Interviewer: A tryptophan in a loop, next to a helix bearing two leucines, marks this site on the regulatory protein RecX from Pasteurellaceae. The binder is a nanobody, and numbering runs sequentially along each chain.

The target sequence is: MTNYTAINYLLYLLSKRDYSEQDLRRKLVQKEYSQEEIEQAIERAQANNWQSDERYCAGFIRYRSQQGIGPRRLKQELKLKGIKDWLINQELENAEIDWFILAEQVFEKKRPQVWDIKAKQKMWRFMLSRGFYNDHFSHLMDIDYNDTEYE

The starting design is: QVQLQESGGGLVQAGGSLRLSCTTSGFAGITILYSWFRQAPGEEREFVGAIWYRDSSTDYADSVKGRFTISRDNAKNTFYLQMNSLKTEDTAVYYCAKYEQIIPGGGGNLKYYWGQGTQVTVSS

Structure prediction before any mutation:
């Protein structure tokens, strides 16, 4: 059991990092605060802009895209954080990320020395798993490079 | 630049009273609240109470409610912890803290600033 009141525990958490509303609720439930205490703490934090799903979403997109995560997977991860679809779509657009450029960077970092059919299939699965749509990288799949001809 | 300094700690008998002071200087952002924490040997630092800057309302840990009172004197840049009906369980290093919003937002933009701590020892 913590000696914190719900609002003071919430402020302690926010002194460490940003949180989604859903993550804060989960943390407060884990500490066994009553539903009323949780609602009051969350409402106060949002009224004072100490917590914002909009700010969390924007920061999450920036952080995860810098790790080479594409928009399809970003949407999935943000849904799990409890961010509503309209806000996810808004913040993905606001980020002004060129997904074609990002996909190319991720592709080139993973490019194998041999570009046979087996390597192409593996790369295709990898790019999809990173959260890119086929259109973002399909043009890179069709280029024949013979880089291994130089011993 | 934000500095906090506790004073008023010492040795007191169980059932007695003690008043801690925390003098503050400087700011990096907007003050949200002032608080007191304490840490006994081998224990995690625990919340004691807080006084909110805007309206001077107070929050206390259940273990100190009715015995401890937080107040402030803005003219002296000082806030206080009045400790009454002290118990041996209240023995700890007491820390004052200031919670500020540095820029709009959460996470790394909300921050505690800490004093160095003052020892309170309650003897039986």
């Amino acid at each position: 059991m913590t000696n914190y009141t719900a609002i003071n525990y919430l402020l302690y958490l926010l002194s460490k990092r940003d949180y989604s509303e859903q993550d804060l609720r989960r943390k407060l439930v884990q500490k066994e605060y009553s539903q009323e205490e949780i609602e009051q703490a969350i409402e106060r934090a949002q009224a004072n802009n100490w917590q914002s799903d909009e700010r969390y979403c924007a920061g999450f997109i920036r952080y995860r895209s810098q790790q080479g995560i594409g928009p399809r997977r970003l949407k999935q991860e943000l849904k799990l954080k409890g961010i509503k679809d309209w806000l996810i779509n808004q913040e993905l657009e606001n980020a002004e990320i060129d997904w074609f450029i990002l996909a190319e960077q991720v592709f080139e970092k993973k490019r194998p020395q041999v570009w046979d059919i087996k390597a192409k299939q593996k790369m295709w699965r990898f790019m999809l798993s990173r959260g890119f749509y086929n259109d973002h990288f399909s043009h890179l799949m069709d280029i024949d490079y013979n880089d291994t001809e130089y011993e | 630049q934000v500095q906090l300094q506790e004073s008023g700690g010492g040795l007191v008998q169980a059932g007695g009273s003690l008043r801690l002071s925390c003098t503050t200087s400087g700011f990096a952002g907007i003050t949200i609240l002032y608080s007191w924490f304490r840490q006994a040997p081998g224990e995690e630092r625990e919340f004691v109470g807080a006084i909110w800057y805007r309206d001077s309302s107070t929050d206390y840990a259940d273990s100190v409610k009715g015995r401890f009172t937080i107040s402030r004197d803005n003219a002296k840049n000082t806030f206080y912890l009045q400790m009454n009906s002290l118990k041996t369980e209240d023995t700890a290093v007491y820390y004052c803290a200031k919670y500020e919003q540095i820029i709009p937002g959460g996470g790394g933009n909300l921050k505690y600033y800490w004093g160095q701590g003052t020892q309170v020892t309650v003897s039986s």

How do they meet?

Designer: That tryptophan is the target's Trp50, and all three of the binder's CDR loops touch it. CDR2 and CDR3 also lie against the helix carrying target Leu11 and Leu14, while the framework meets the target's N-terminal end. Every structure and binding effect here is computed, and none is measured.

Interviewer: The first candidate combines W52A and D59Q in CDR2. What do they replace?

Designer: Binder Trp52 rests against target Ile7, Leu11, Arg44 and Trp50, and binder Asp59 hydrogen-bonds to target Asn8. Computed binding goes down sharply, and no reliable pose emerges. Alanine probably leaves a gap where the large ring sits, though either edit could be responsible.

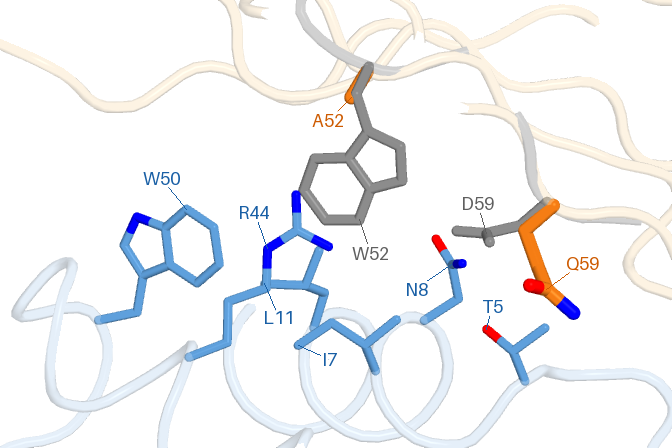
W52A and D59Q are overlaid on the starting pose near target Ile7, Asn8, Leu11, Arg44 and Trp50, with old side chains gray, new ones orange and target residues blue. These views use one predicted model apiece and draw its polar contacts as dashes; only those that persist from model to model count as bonds in the text.

Interviewer: What about G108M, in CDR3?

Designer: Binder Gly108 has no consistent contact with the target. Predicted affinity decreases greatly, and the nanobody's placement becomes uncertain. The contacts don't explain this loss.

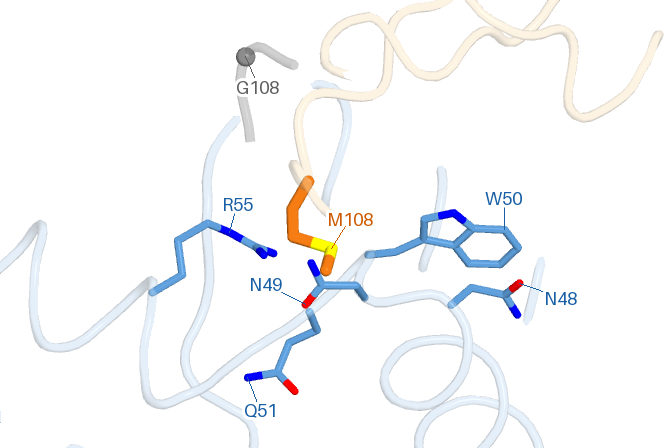
G108M is overlaid on the starting pose near target Asn49, Trp50 and Arg55.

Interviewer: And G107S, next door?

Designer: Binder Gly107 grazes target Leu14, Ser15, Arg17 and Asp18. With serine, computed binding goes far down, leaving no dependable pose to inspect. The edit may shift the shapes this glycine-rich loop prefers.

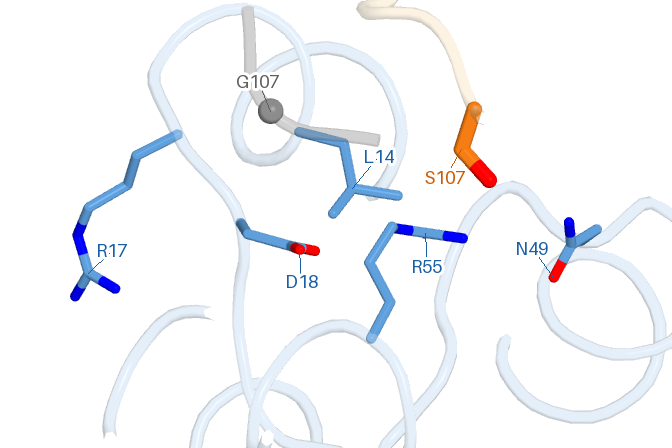
G107S is overlaid on the starting pose near target Leu14, Arg17 and Asp18.

Interviewer: What does D59Q do by itself?

Designer: It replaces the aspartate that hydrogen-bonds to target Asn8. Predicted affinity decreases steeply even with binder Trp52 in place, and the complex is poorly defined. Glutamine can form hydrogen bonds too, but it is longer and neutral, so reach or charge may matter.

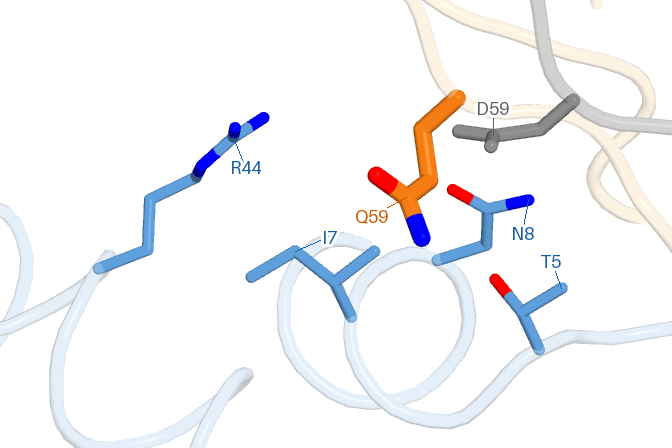
D59Q is shown with target Thr5, Ile7, Asn8 and Arg44.

Interviewer: How does W52Y fare?

Designer: Binder Trp52 spans from target Ile7 and Leu11 across to Arg44 and Trp50. Tyrosine sends computed binding a long way down, with no trustworthy pose. An aromatic ring alone seems insufficient, perhaps because covering that patch takes tryptophan's broad double ring.

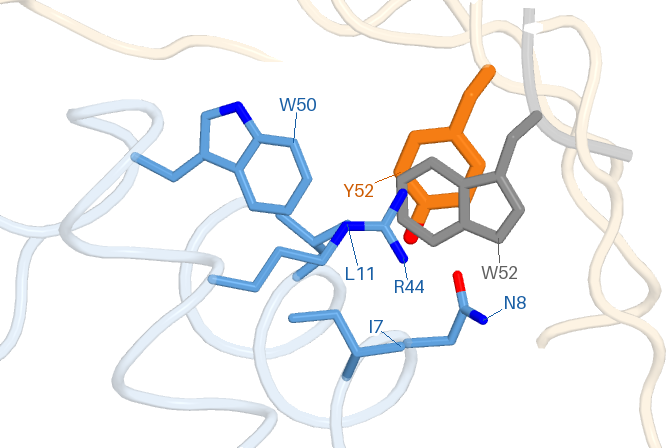
W52Y is shown with target Ile7, Leu11, Arg44 and Trp50.

Interviewer: What happens with D59H?

Designer: Again the edit replaces the partner of target Asn8. There is a large decrease in predicted affinity, and the binder finds no clear position. Histidine is bulkier and lacks the negative charge, so it probably cannot reproduce aspartate's fit.

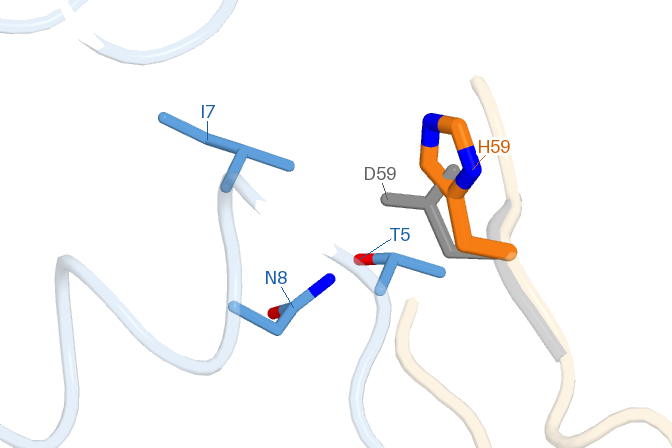
D59H is overlaid on the starting pose near target Thr5, Ile7 and Asn8.

Interviewer: Back in CDR3, what about G106F?

Designer: Binder Gly106 lightly brushes target Asp18, Asn49, Trp50 and Arg55. Computed binding goes down heavily. Without a credible pose I can only infer that the ring crowds this mostly polar spot, or that the loop needs glycine's flexibility at this position.

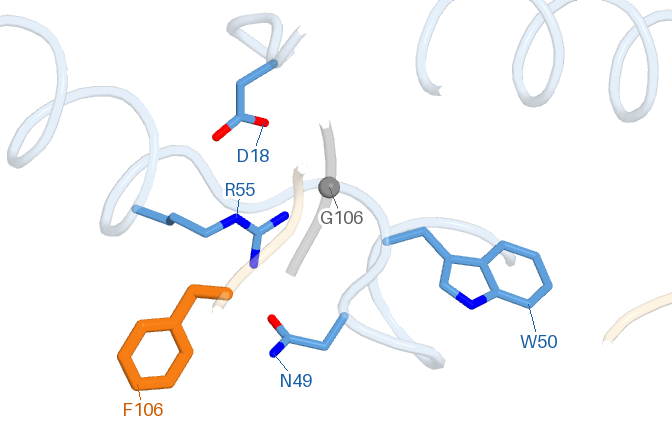
G106F is overlaid on the starting pose near target Asp18, Asn49, Trp50 and Arg55.

Interviewer: Suppose D59T comes with G107W?

Designer: Binder Asp59 bonds to target Asn8, while Gly107 skims the target around Ser15. Predicted affinity decreases by a wide margin, and the pose is unresolved. Threonine may be too short for the hydrogen bond, but its effect can't be separated from the tryptophan's.

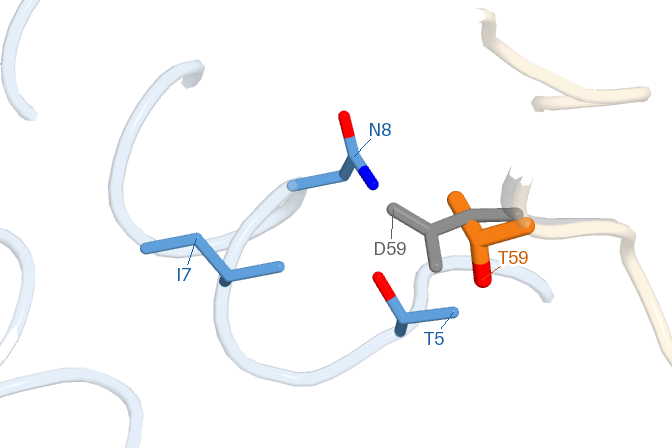
D59T is overlaid on the starting pose near target Thr5, Ile7 and Asn8.

Interviewer: And R54I with G107E?

Designer: Both old residues make only glancing contact, Arg54 of CDR2 with target Asn48, and Gly107 with a stretch that includes target Asp18. Computed binding goes down severely, with no convincing arrangement of the chains. Glutamate might be repelled by Asp18, although losing the arginine could also contribute.

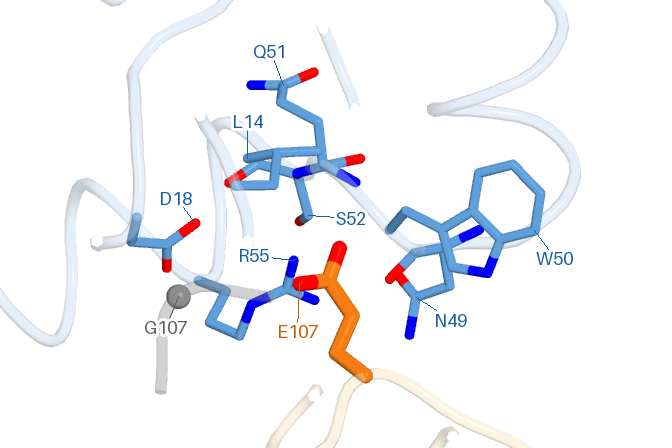
G107E is overlaid on the starting pose near target Leu14, Asp18, Trp50 and Arg55.

Interviewer: Another candidate pairs G107D with L110V. What follows?

Designer: Gly107 is peripheral, but Leu110, also in CDR3, sits against target Leu14 and Trp50. The pair decreases predicted affinity greatly and leaves the pose in doubt. Valine may fall short of that hydrophobic surface, and aspartate may be unwelcome near target Asp18. Neither edit is isolated.

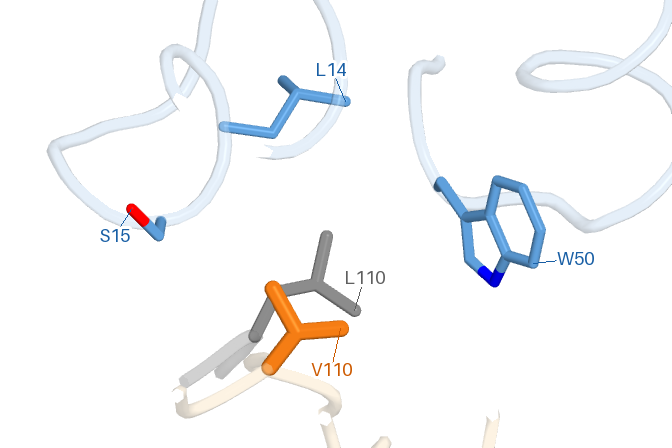
L110V is overlaid on the starting pose near target Leu14, Ser15 and Trp50.

Interviewer: What does Y99D change?

Designer: Tyr99 in CDR3 hydrogen-bonds to the backbone of target Leu11 and leans on Leu11 and Ser15. Computed binding goes far down, and no firm pose remains. Aspartate probably cannot reach that backbone, and it would put a charge beside a leucine. The starting sequence is still the working design.

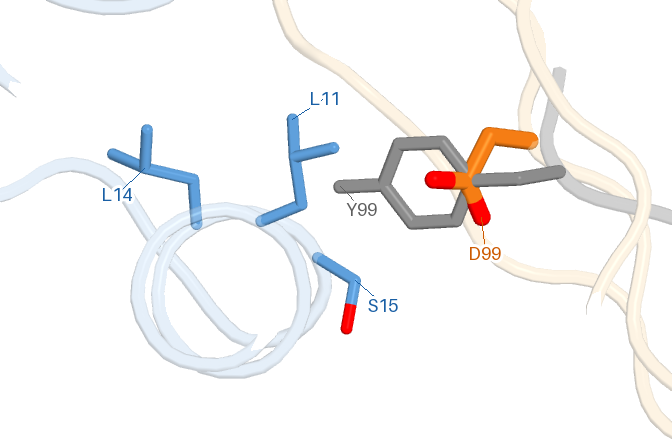
Y99D is shown with target Leu11, Leu14 and Ser15.

Interviewer: How about N109R?

Designer: Asn109 in CDR3 makes no lasting contact with the target. Predicted affinity increases, and this candidate becomes the working design. The arginine has no stable partner on the target either, but binder Gln101 gains a hydrogen bond to the backbone of target Asn49. The benefit may therefore be indirect, through the way CDR3 settles.

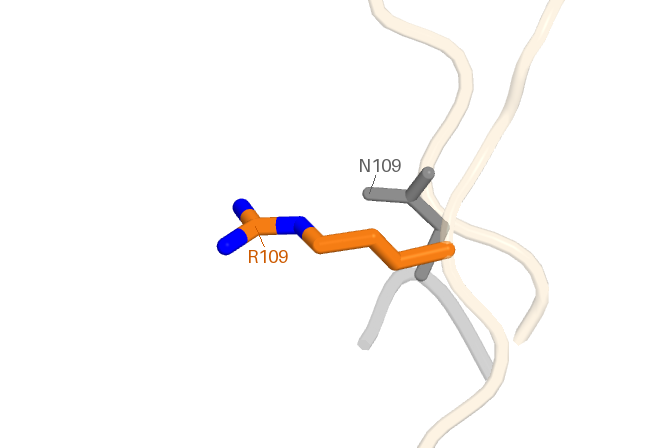
N109R is shown with no target residue close enough to draw.

Interviewer: With Arg109 carried forward, what do W52T and K111T do?

Designer: Binder Trp52 covers the patch between target Ile7 and Trp50, while Lys111 in CDR3 just reaches target Ser15. Computed binding goes down sharply, and the binder can't be placed with confidence. Losing the large ring is the likelier cause, given the other edits at position 52, but K111T may share the blame.

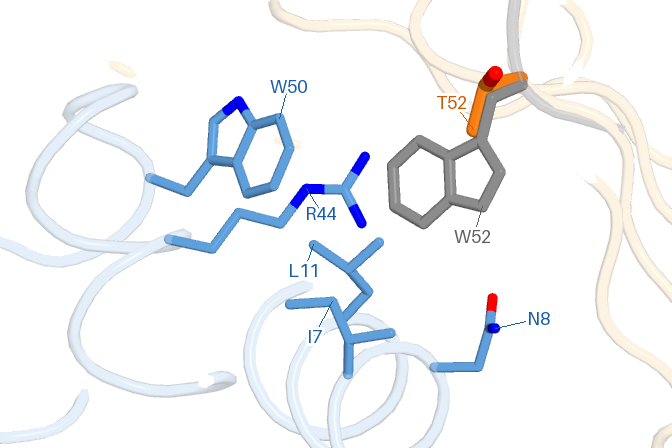
W52T is overlaid on the working design's pose near target Ile7, Leu11, Arg44 and Trp50.

Interviewer: And I32F, in CDR1?

Designer: Binder Ile32 nestles against target Trp50. Phenylalanine brings a large decrease in predicted affinity and no reliable pose. Both side chains are hydrophobic, so the trouble is probably shape, with too little room for a rigid ring on this side of Trp50.

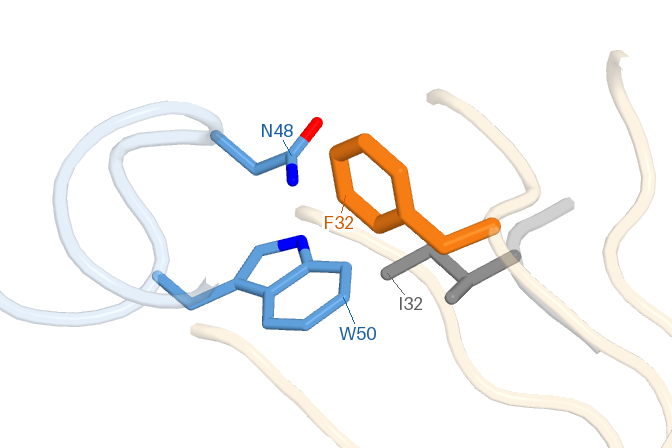
I32F is shown with target Asn48 and Trp50.

Interviewer: What comes of A50N?

Designer: The binder's Ala50, in CDR2, makes faint contact with target Asn8. Computed binding goes down steeply. The new asparagine does hydrogen-bond to Asn8, but binder Asp59 loses the contact it has with target Thr5 in the working design. Disturbing this polar corner may cost more than the added bond returns.

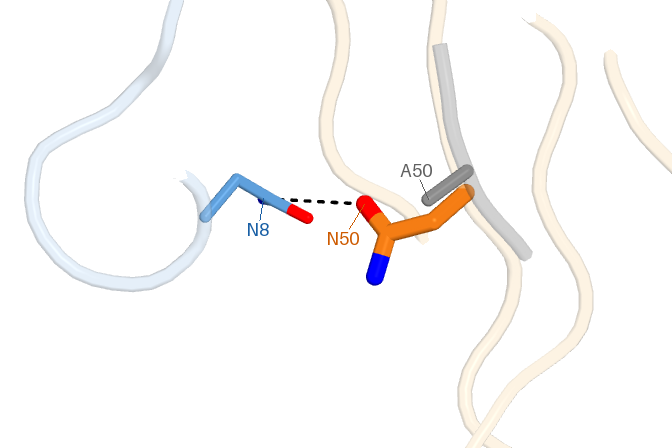
A50N is shown with target Asn8.

Interviewer: What about G107V together with G108M?

Designer: In the working design, the backbone of binder Gly107 hydrogen-bonds to target Arg55, which Gly108 only grazes. Predicted affinity increases, and both edits are kept. Met108 now lies against target Trp50 and Arg55. Val107 holds no steady contact, and binder Gln101 loses its bond to target Asn49.

The methionine's packing may outweigh the two lost hydrogen bonds. Yet G108M alone sends computed binding far down in the starting design, so the gain seems to depend on Val107, Arg109 or both, perhaps through the loop's shape.

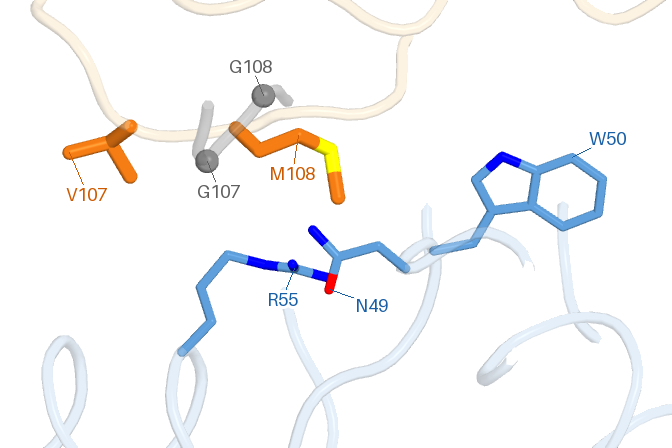
G107V and G108M are shown with target Asn49, Trp50 and Arg55.

Interviewer: And L110F on that background?

Designer: Binder Leu110 contacts target Leu14 and Trp50. Computed binding goes up, and the edit joins the working design. Phe110 keeps both partners, and its larger, flat surface probably covers them better. Contacts shift elsewhere too: binder Phe47 picks up target Asn3, and binder Tyr112 picks up target Tyr12, while binder Tyr99 leaves target Ser15 and binder Met108 leaves target Trp50. Some of the gain may come from this resettling.

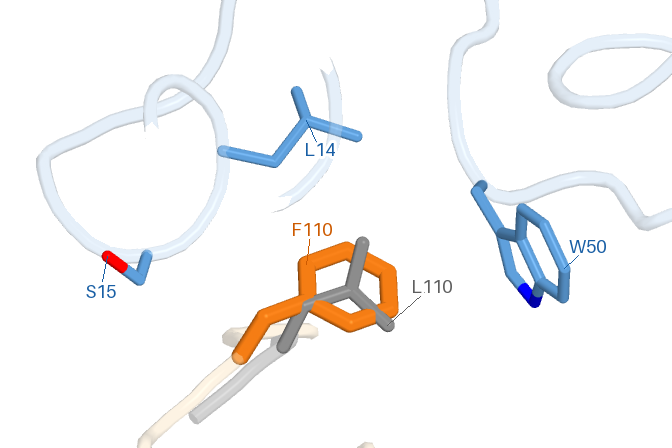
L110F is shown with target Leu14, Ser15 and Trp50.

Interviewer: Which design ranks highest overall?

Designer: The one carrying N109R, G107V, G108M and L110F. Its predicted affinity is far above the starting design's, and its interface is modelled with confidence.

Its sequence is: QVQLQESGGGLVQAGGSLRLSCTTSGFAGITILYSWFRQAPGEEREFVGAIWYRDSSTDYADSVKGRFTISRDNAKNTFYLQMNSLKTEDTAVYYCAKYEQIIPGGVMRFKYYWGQGTQVTVSS

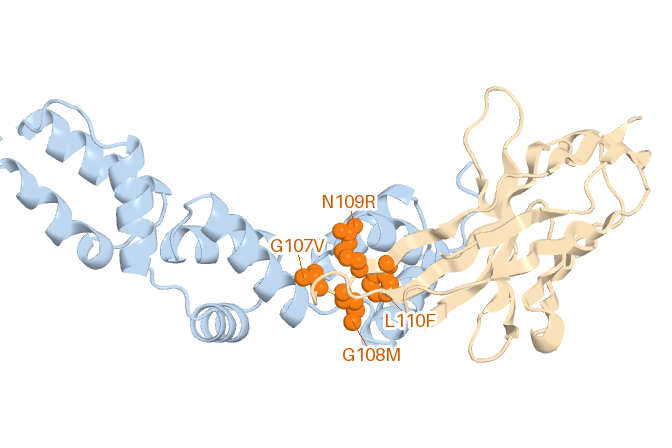
The whole final complex shows the target in pale blue and the binder in pale orange, with side chains that differ from the start as orange spheres.

Interviewer: So what does this target want from a binder?

Designer: The predictions favor closely fitted hydrophobic side chains around target Trp50 and the neighboring helix face. On the binder, that means isoleucine over phenylalanine at 32, tryptophan at 52, and phenylalanine over leucine at 110. They also favor two polar anchors, binder Asp59 for target Asn8 and binder Tyr99 for the backbone of target Leu11. Methionine at 108, against target Arg55, is favored in the company of Val107 and Arg109.

The framework's Phe37, Glu46, Phe47 and Ala61 gather around target Asn3 and Tyr4, with Glu46 hydrogen-bonding to Asn3, and binder Tyr112 covers target Tyr12 and Ser15. No candidate varies those binder positions, so their preferences remain open.

The predictions argue against shrinking binder Trp52, replacing Asp59, or putting aspartate at 99, asparagine at 50 or phenylalanine at 106. In the glycine-rich part of CDR3, they favor judging edits together, since the same side chain can fare very differently with different neighbors.